Researcher: The target is an anti-sigma factor antagonist: MAETEGAAVPERLLITRTTTGDGVSLVVLAGEVDLDGSGRLREVLLASVESAPGTVVDFGEVGFLDSSGINVLISAHRAAESRGVWFRLAAPRDAVERVLRLVGVDALIPCYPSVERALTA

The starting design is a 73-residue minibinder: SLSEEEFRRFLYSFFRFFGEEFIEIFYKRYIEVTGVEMSLEEFIEFISSLSPEERAEFLEELYEKYERRVRRQ

The two are predicted to dock like this:
């Protein structure tokens, strides 16, 4: 397990959190949501749920989502329920949307075709 | 296509990490899609008995059944 300084391993998941004018947290994801990135994502989503009246997770640039990422989404959803705030998914690409539908997350967590729709739902 | 390759990659890696709540949600969708009479305990035992290759096959078959159901709409 040697790591090369001259050829850094790219981050597989980039996470950007911003706040809308209404105080809603917008968490933008890019890349792949797997075990390596799930811990960071969990921390960001739980912090968002704790500090905002609503959270939108933007999947528009996510190419891969596995069960570890799904567990994080479920945890964040439950935390939002316990605090009385909302938690919504937005803009999943075809592969991610299929995963969410296949496993049944779409019946648990509201998912919208765009960030705009998620924000105005 | 690229979208199809991403979905197939998910199928092969799907069960690397399990949570109890995740398995319950997935179980409900499985029963909904297939109509099979099976308890949650039986489902967990079934899934746990599958090799990685068998899990991929299982998910492909489940996805095809789901697609036929959605295509009707």
């Amino acid at each position: 397990m040697a790591e090369t300084e001259g050829a850094a391993v790219p981050e597989r998941l980039l996470i950007t959190r911003t706040t809308t004018g209404d105080g809603v947290s917008l968490v933008v994801l890019a890349g792949e949501v797997d075990l390596d990135g799930s811990g960071r994502l969990r921390e960001v989503l739980l912090a968002s749920v704790e500090s905002a009246p609503g959270t939108v997770v933007d999947f528009g640039e996510v190419g891969f989502l596995d069960s570890s990422g799904i567990n994080v989404l479920i945890s964040a959803h439950r935390a939002a329920e316990s605090r009385g705030v909302w938690f919504r998914l937005a803009a999943p690409r075809d592969a991610v949307e299929r995963v969410l539908r296949l496993v049944g997350v779409d019946a648990l967590i509201p998912c919208y075709p765009s960030v705009e729709r998620a924000l105005t739902a | 296509s690229l979208s199809e390759e991403e979905f197939r990659r998910f199928l092969y890696s799907f069960f690397r990490f399990f949570g109890e709540e995740f398995i319950e949600i997935f179980y409900k969708r499985y029963i909904e899609v297939t109509g099979v009479e099976m308890s949650l305990e039986e489902f967990i035992e079934f899934i746990s008995s599958l090799s990685p290759e068998e899990r991929a096959e299982f998910l492909e078959e489940l996805y095809e059944k789901y697609e036929r159901r959605v295509r009707r709409q």

Where do they meet?

Modeller: All structures and binding outcomes here are computed, not measured. Binder helices 1, 2 and 4 cover a hydrophobic patch that includes target Ile70, Ile74, Val99, Leu102 and Val103. Around it lie the target's Glu32, its Gly63–Asp66 loop, Ser67, Asn71, Arg78, Arg98 and Arg101. Each trial is compared with the parent sequence, the best design so far.

Researcher: Is the F26M variant predicted to bind the target more strongly?

Modeller: No, it appears to bind more weakly. Binder Phe26, in helix 2, rests against target Val103, whereas the methionine variant has no reliable pose. A rigid ring may fit here better than a flexible chain.

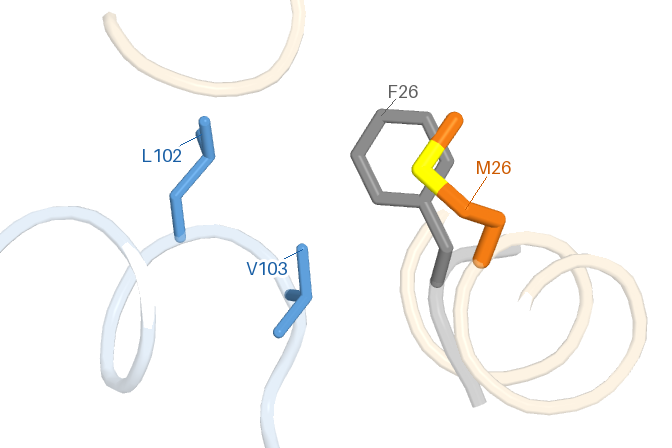
F26M beside target Leu102 and Val103, with the old side chain gray, the new one orange and target residues blue. Only one of the repeated predictions is pictured each time, with dashes for its possible hydrogen bonds; some don't hold up in repeat predictions, and the text doesn't count them.

Researcher: Assume L11A/Y63L is introduced. Is binding predicted to drop?

Modeller: No, it is predicted to stay about level. Binder Leu11 only grazes target Leu102, while Tyr63 in helix 4 packs against and hydrogen-bonds to target Arg98. The variant's placement is too uncertain to show what replaces these contacts.

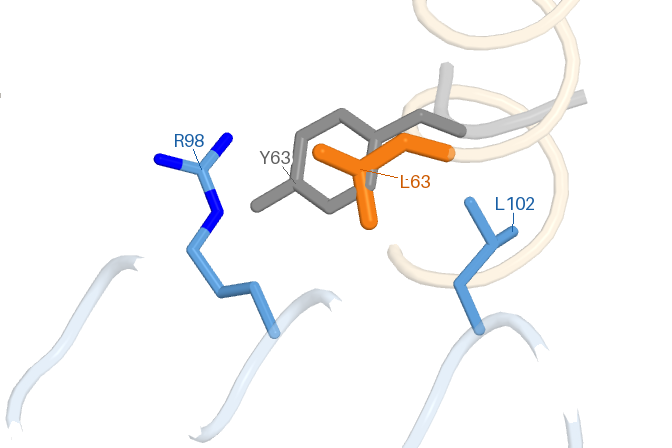
Y63L with target Arg98 and Leu102.

Researcher: Does R16E/E21G reduce the binder's hold?

Modeller: No, the predicted hold is about the same. Binder position 16, in a loop, makes little contact either way. Gly21 gives up the glutamate's packing on target Ile74 and salt bridge to Arg78, so these seem dispensable in this combination. The parent sequence stays.

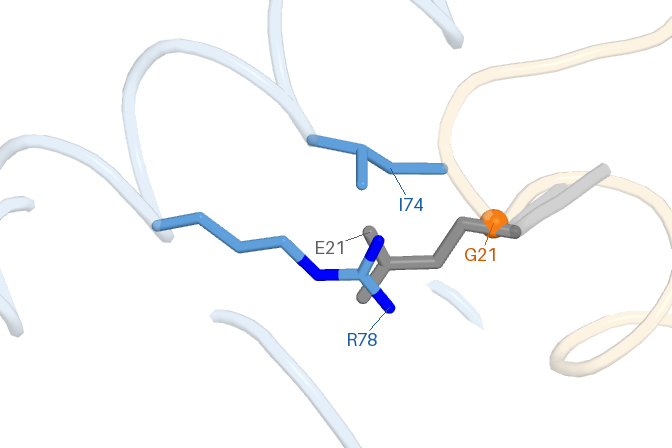
E21G with target Ile74 and Arg78.

Researcher: Judge F14L/E21R: does binding drop?

Modeller: Yes, it drops in the prediction, and no dependable pose emerges. The substitutions remove binder Phe14's ring from target Val103 and reverse the charge facing target Arg78. Either could be responsible.

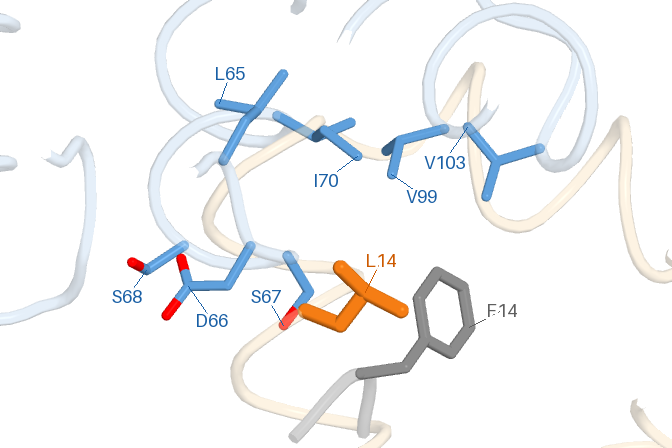
F14L, with the variant laid onto the earlier pose, near target Ser67, Ile70, Val99 and Val103.

Researcher: Is E6R/Y66I an upgrade?

Modeller: Yes, a large predicted upgrade, and it becomes the parent sequence. Binder Arg6 lies against target Gly63, as the glutamate did. In helix 4, Ile66 keeps the tyrosine's contact with target Arg101 and also reaches Leu102, while binder Ser3 gains a hydrogen bond to the backbone of target Ala95. Extra hydrophobic packing may help, but neither substitution can be credited alone.

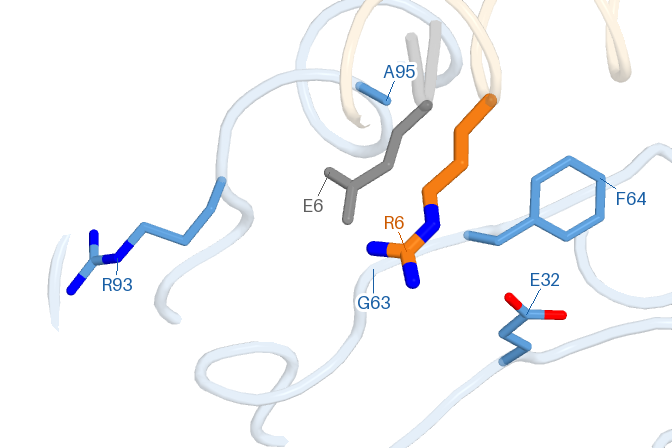
E6R with target Glu32, Gly63, Phe64, Arg93 and Ala95.

Researcher: Would S13R bind less well than the parent sequence?

Modeller: No, it is predicted to bind far better, and is carried forward. Binder Ser13 only brushes target Asp66 and Ser67. Arginine reaches target Phe64 and takes over the salt bridge to Glu32 from binder Arg9, despite target Arg12 nearby. Binder Phe10 also gains packing on target Phe64, Leu65 and Ala95, so helix 1 may be better seated overall.

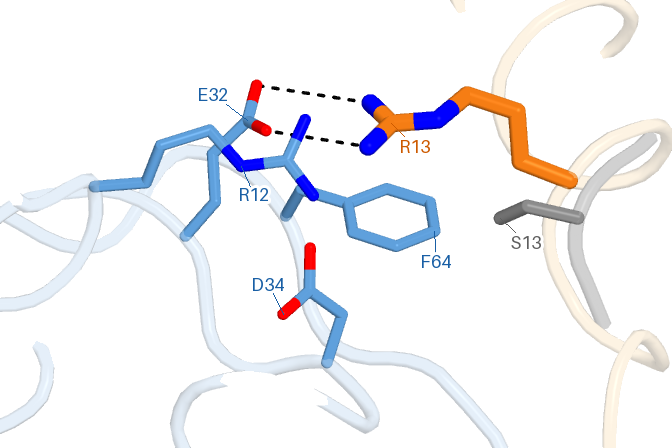
S13R, with the old binder laid onto the new pose, near target Arg12, Glu32, Asp34 and Phe64.

Researcher: Is E21R alone predicted to bind more strongly?

Modeller: No, it appears to bind more weakly. In this parent sequence, binder Glu21 hydrogen-bonds to target Asn71 and Ser75 and lies against Ile74 and Arg78. Arginine keeps Ile74 and Ser75 but loses Asn71 and brings positive charge close to Arg78. Since glycine was tolerated earlier, repulsion is a likelier cause than the missing acid.

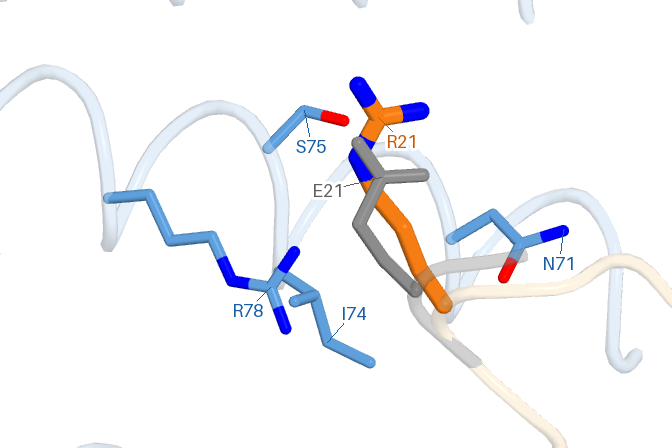
E21R with target Asn71, Ile74, Ser75 and Arg78.

Researcher: Assume F7D is introduced. Is binding predicted to drop?

Modeller: Yes, it is predicted to drop sharply. Binder Phe7, in helix 1, covers target Ala95, Arg98 and Val99. Aspartate forms a salt bridge with Arg98 but loses that packing. The charge pair apparently cannot repay the loss of buried nonpolar surface.

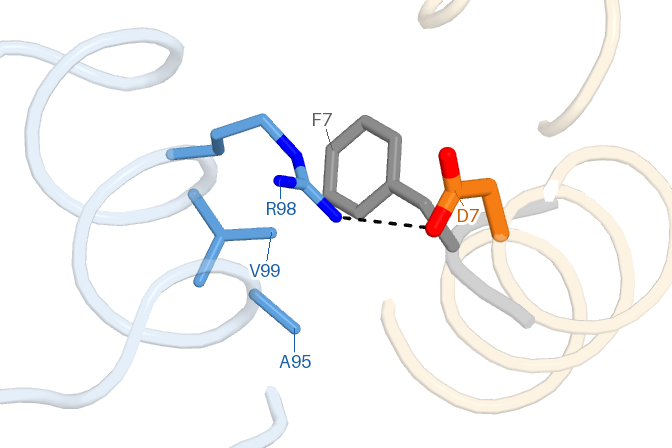
F7D with target Ala95, Arg98 and Val99.

Researcher: Does F14E/E21Q/E67D reduce the hold?

Modeller: Yes, the modelled hold is reduced. Binder Phe14 sits among target Leu65, Ile70, Val99 and Val103; glutamate leaves them and lies near Asp66, a like charge. Binder Gln21 hydrogen-bonds to target Arg78 but loses Asn71 and Ser75, and the shorter binder Asp67 loses the salt bridge to target Arg101. Any of these could contribute.

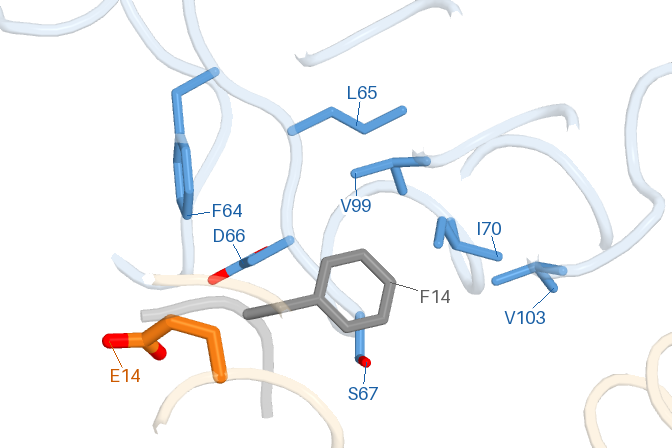
F14E with target Phe64, Leu65, Asp66, Ile70, Val99 and Val103.

Researcher: Judge F17H: does binding drop?

Modeller: No, predicted binding climbs, and His17 joins the parent sequence. This binder loop residue keeps its backbone hydrogen bond to target Ser67 but loses the phenylalanine's packing on Leu35 and Ser68. The contacts do not explain the gain.

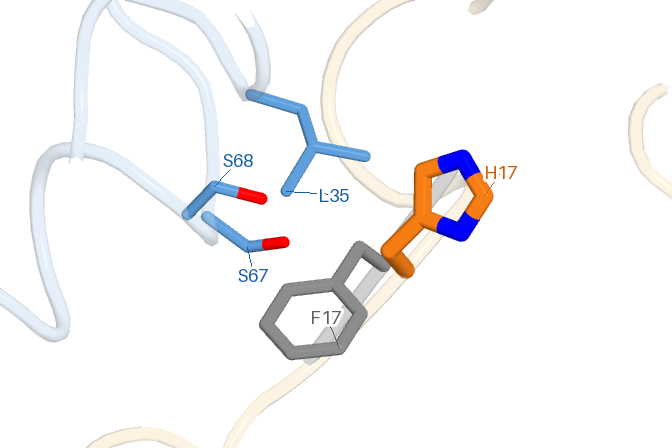
F17H with target Leu35, Ser67 and Ser68.

Researcher: Is E4S/F14K an upgrade?

Modeller: No, a large predicted downgrade. Binder Ser4 loses the glutamate's salt bridge to target Arg98, and Lys14 only skims target Asp66 and Ser67, abandoning the phenylalanine's hydrophobic contacts. Both charged replacements at position 14 leave that patch, suggesting it suits a nonpolar residue, though neither appears alone.

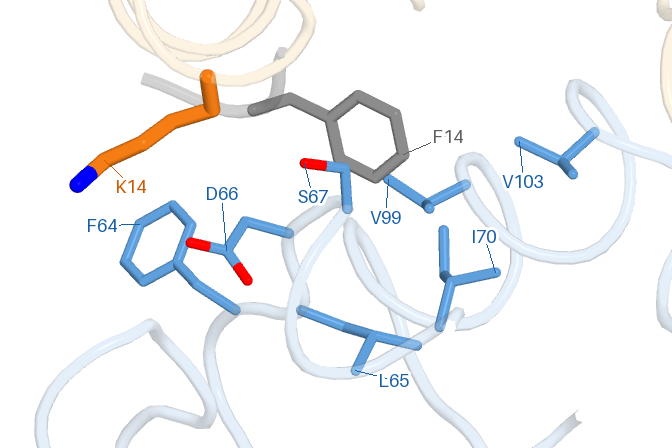
F14K with target Leu65, Asp66, Ser67, Ile70, Val99 and Val103.

Researcher: Would L11A/F15W/L62V bind less well than the parent sequence?

Modeller: Yes, far less well in the model. Binder positions 11 and 15 go from marginal contact to nothing stable, while Val62 still touches target Leu102. Elsewhere, binder Phe7 loses target Val99, Phe14 loses Leu65, and Glu4 loses Arg98. The substitutions may disturb how helix 1 sits, but their effects cannot be separated.

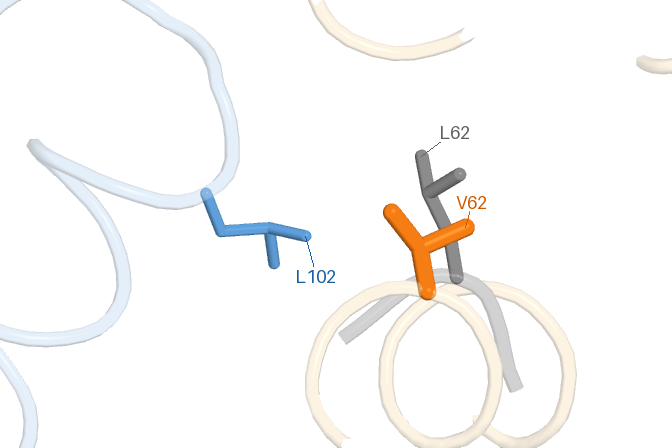
L62V with target Leu102.

Researcher: Is F26I/L62I predicted to bind more strongly?

Modeller: No, it appears to bind much more weakly. Binder Ile26 still meets target Val103 and Ile62 still meets Leu102, yet binder Phe7 loses target Val99 and Glu21 its salt bridge to Arg78. Isoleucine branches close to the backbone and may shift the helices. As with F26M, hydrophobicity alone seems insufficient.

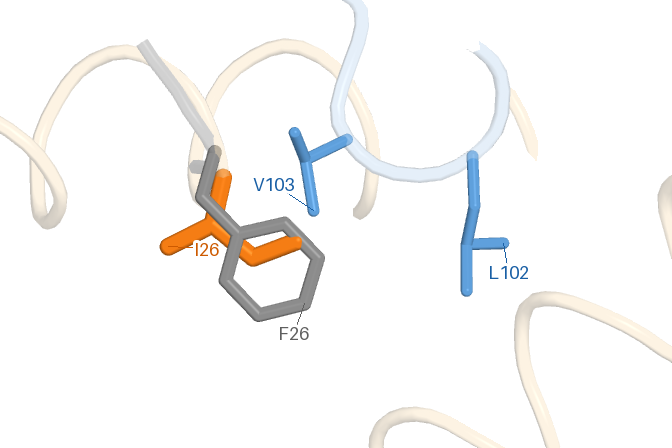
F26I with target Leu102 and Val103.

Researcher: Assume R13S/F14M/G19S is introduced. Is binding predicted to drop?

Modeller: No, it is predicted to rise, and all three substitutions are kept. Binder Ser13 gives up target Glu32, and Met14 retains a backbone hydrogen bond to target Ser67 without the ring's broad packing. In the loop, binder Ser19 hydrogen-bonds to target Asn71, which glycine scarcely reached, and binder Ser3 gains contacts with target Asp94 and Ala95. These gains may outweigh the losses. Arg13, helpful earlier, is not essential in this setting, and neither is Phe14.

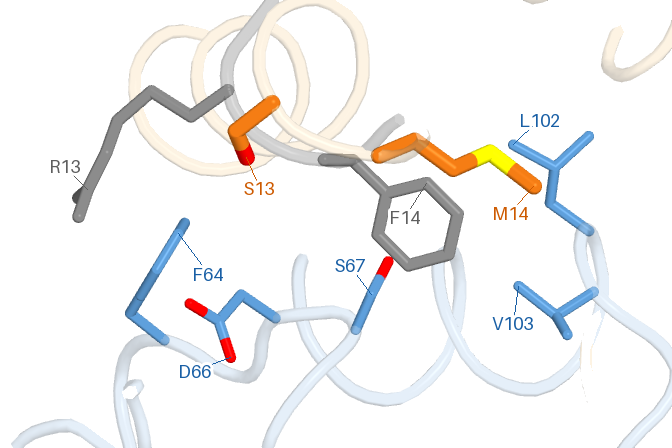
F14M and R13S, with the old binder laid onto the new pose, near target Phe64, Asp66, Ser67, Leu102 and Val103.

Researcher: Does L11F/L59I/Y63F reduce the hold?

Modeller: Yes, the predicted hold is greatly reduced. Binder Phe11 finds no lasting contact, Ile59 largely withdraws from target Leu102, and Phe63 keeps target Arg98 but loses Leu102. Binder Ser3 and Met14 also lose their hydrogen bonds to the target. Thinner coverage of Leu102 is one plausible cause.

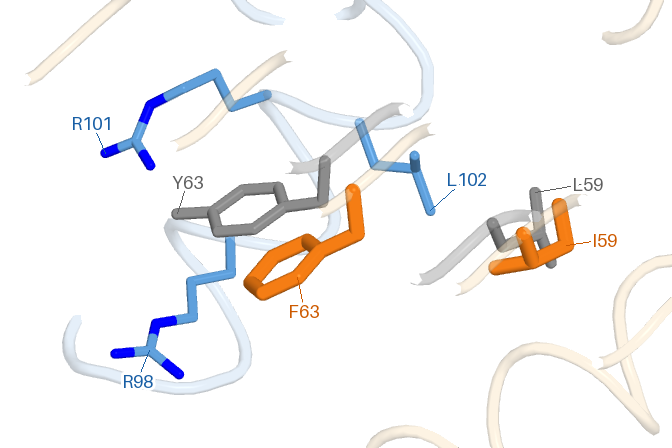
Y63F and L59I with target Arg98, Arg101 and Leu102.

Researcher: Judge L11F alone: does binding drop?

Modeller: Yes, computed binding drops, even though binder Phe11 packs against target Leu102, which leucine only grazed. The contacts do not account for this, though the larger ring might crowd neighbouring binder residues.

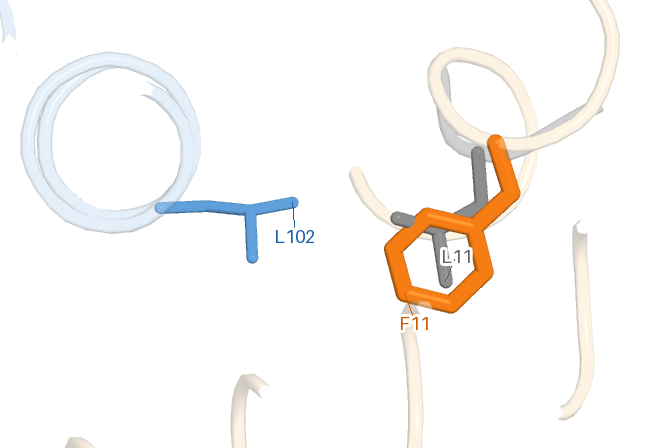
L11F with target Leu102.

Researcher: Which design is best overall?

Modeller: The one carrying E6R/F14M/F17H/G19S/Y66I, with position 13 back to serine. It has a confidently modelled interface and is predicted to bind far better than the start: SLSEERFRRFLYSMFRHFSEEFIEIFYKRYIEVTGVEMSLEEFIEFISSLSPEERAEFLEELYEKIERRVRRQ

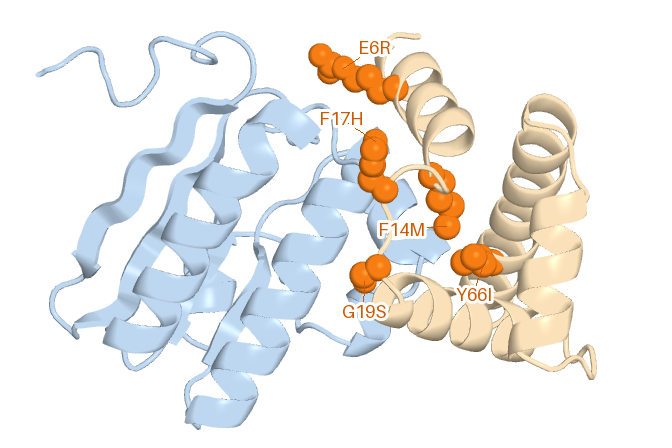
The final complex, with the target pale blue, the binder pale orange and side chains that differ from the start as orange spheres.

Researcher: What does this target want from a binder?

Modeller: The predictions favor close hydrophobic coverage of target Val99, Leu102 and Val103. Aromatic binder residues Phe7, Phe10, Phe22 and Phe26 supply much of it, with single substitutions supporting the rings at 7 and 26. Binder Leu59, Leu62, Tyr63 and Ile66 gather around target Leu102, and Ile25 covers Ile74 and Leu108.

At the rim, they favor polar partners: binder His17 and Ser19 for target Asn71, Arg9 for Glu32, Glu21 for Arg78, and Arg29 for Asp106. Not all of these are tested individually.

They disfavor aspartate at binder position 7, arginine at 21 and phenylalanine at 11. With less certainty, because other substitutions came along, they also disfavor charge at 14 and isoleucine or valine at 26, 59 or 62.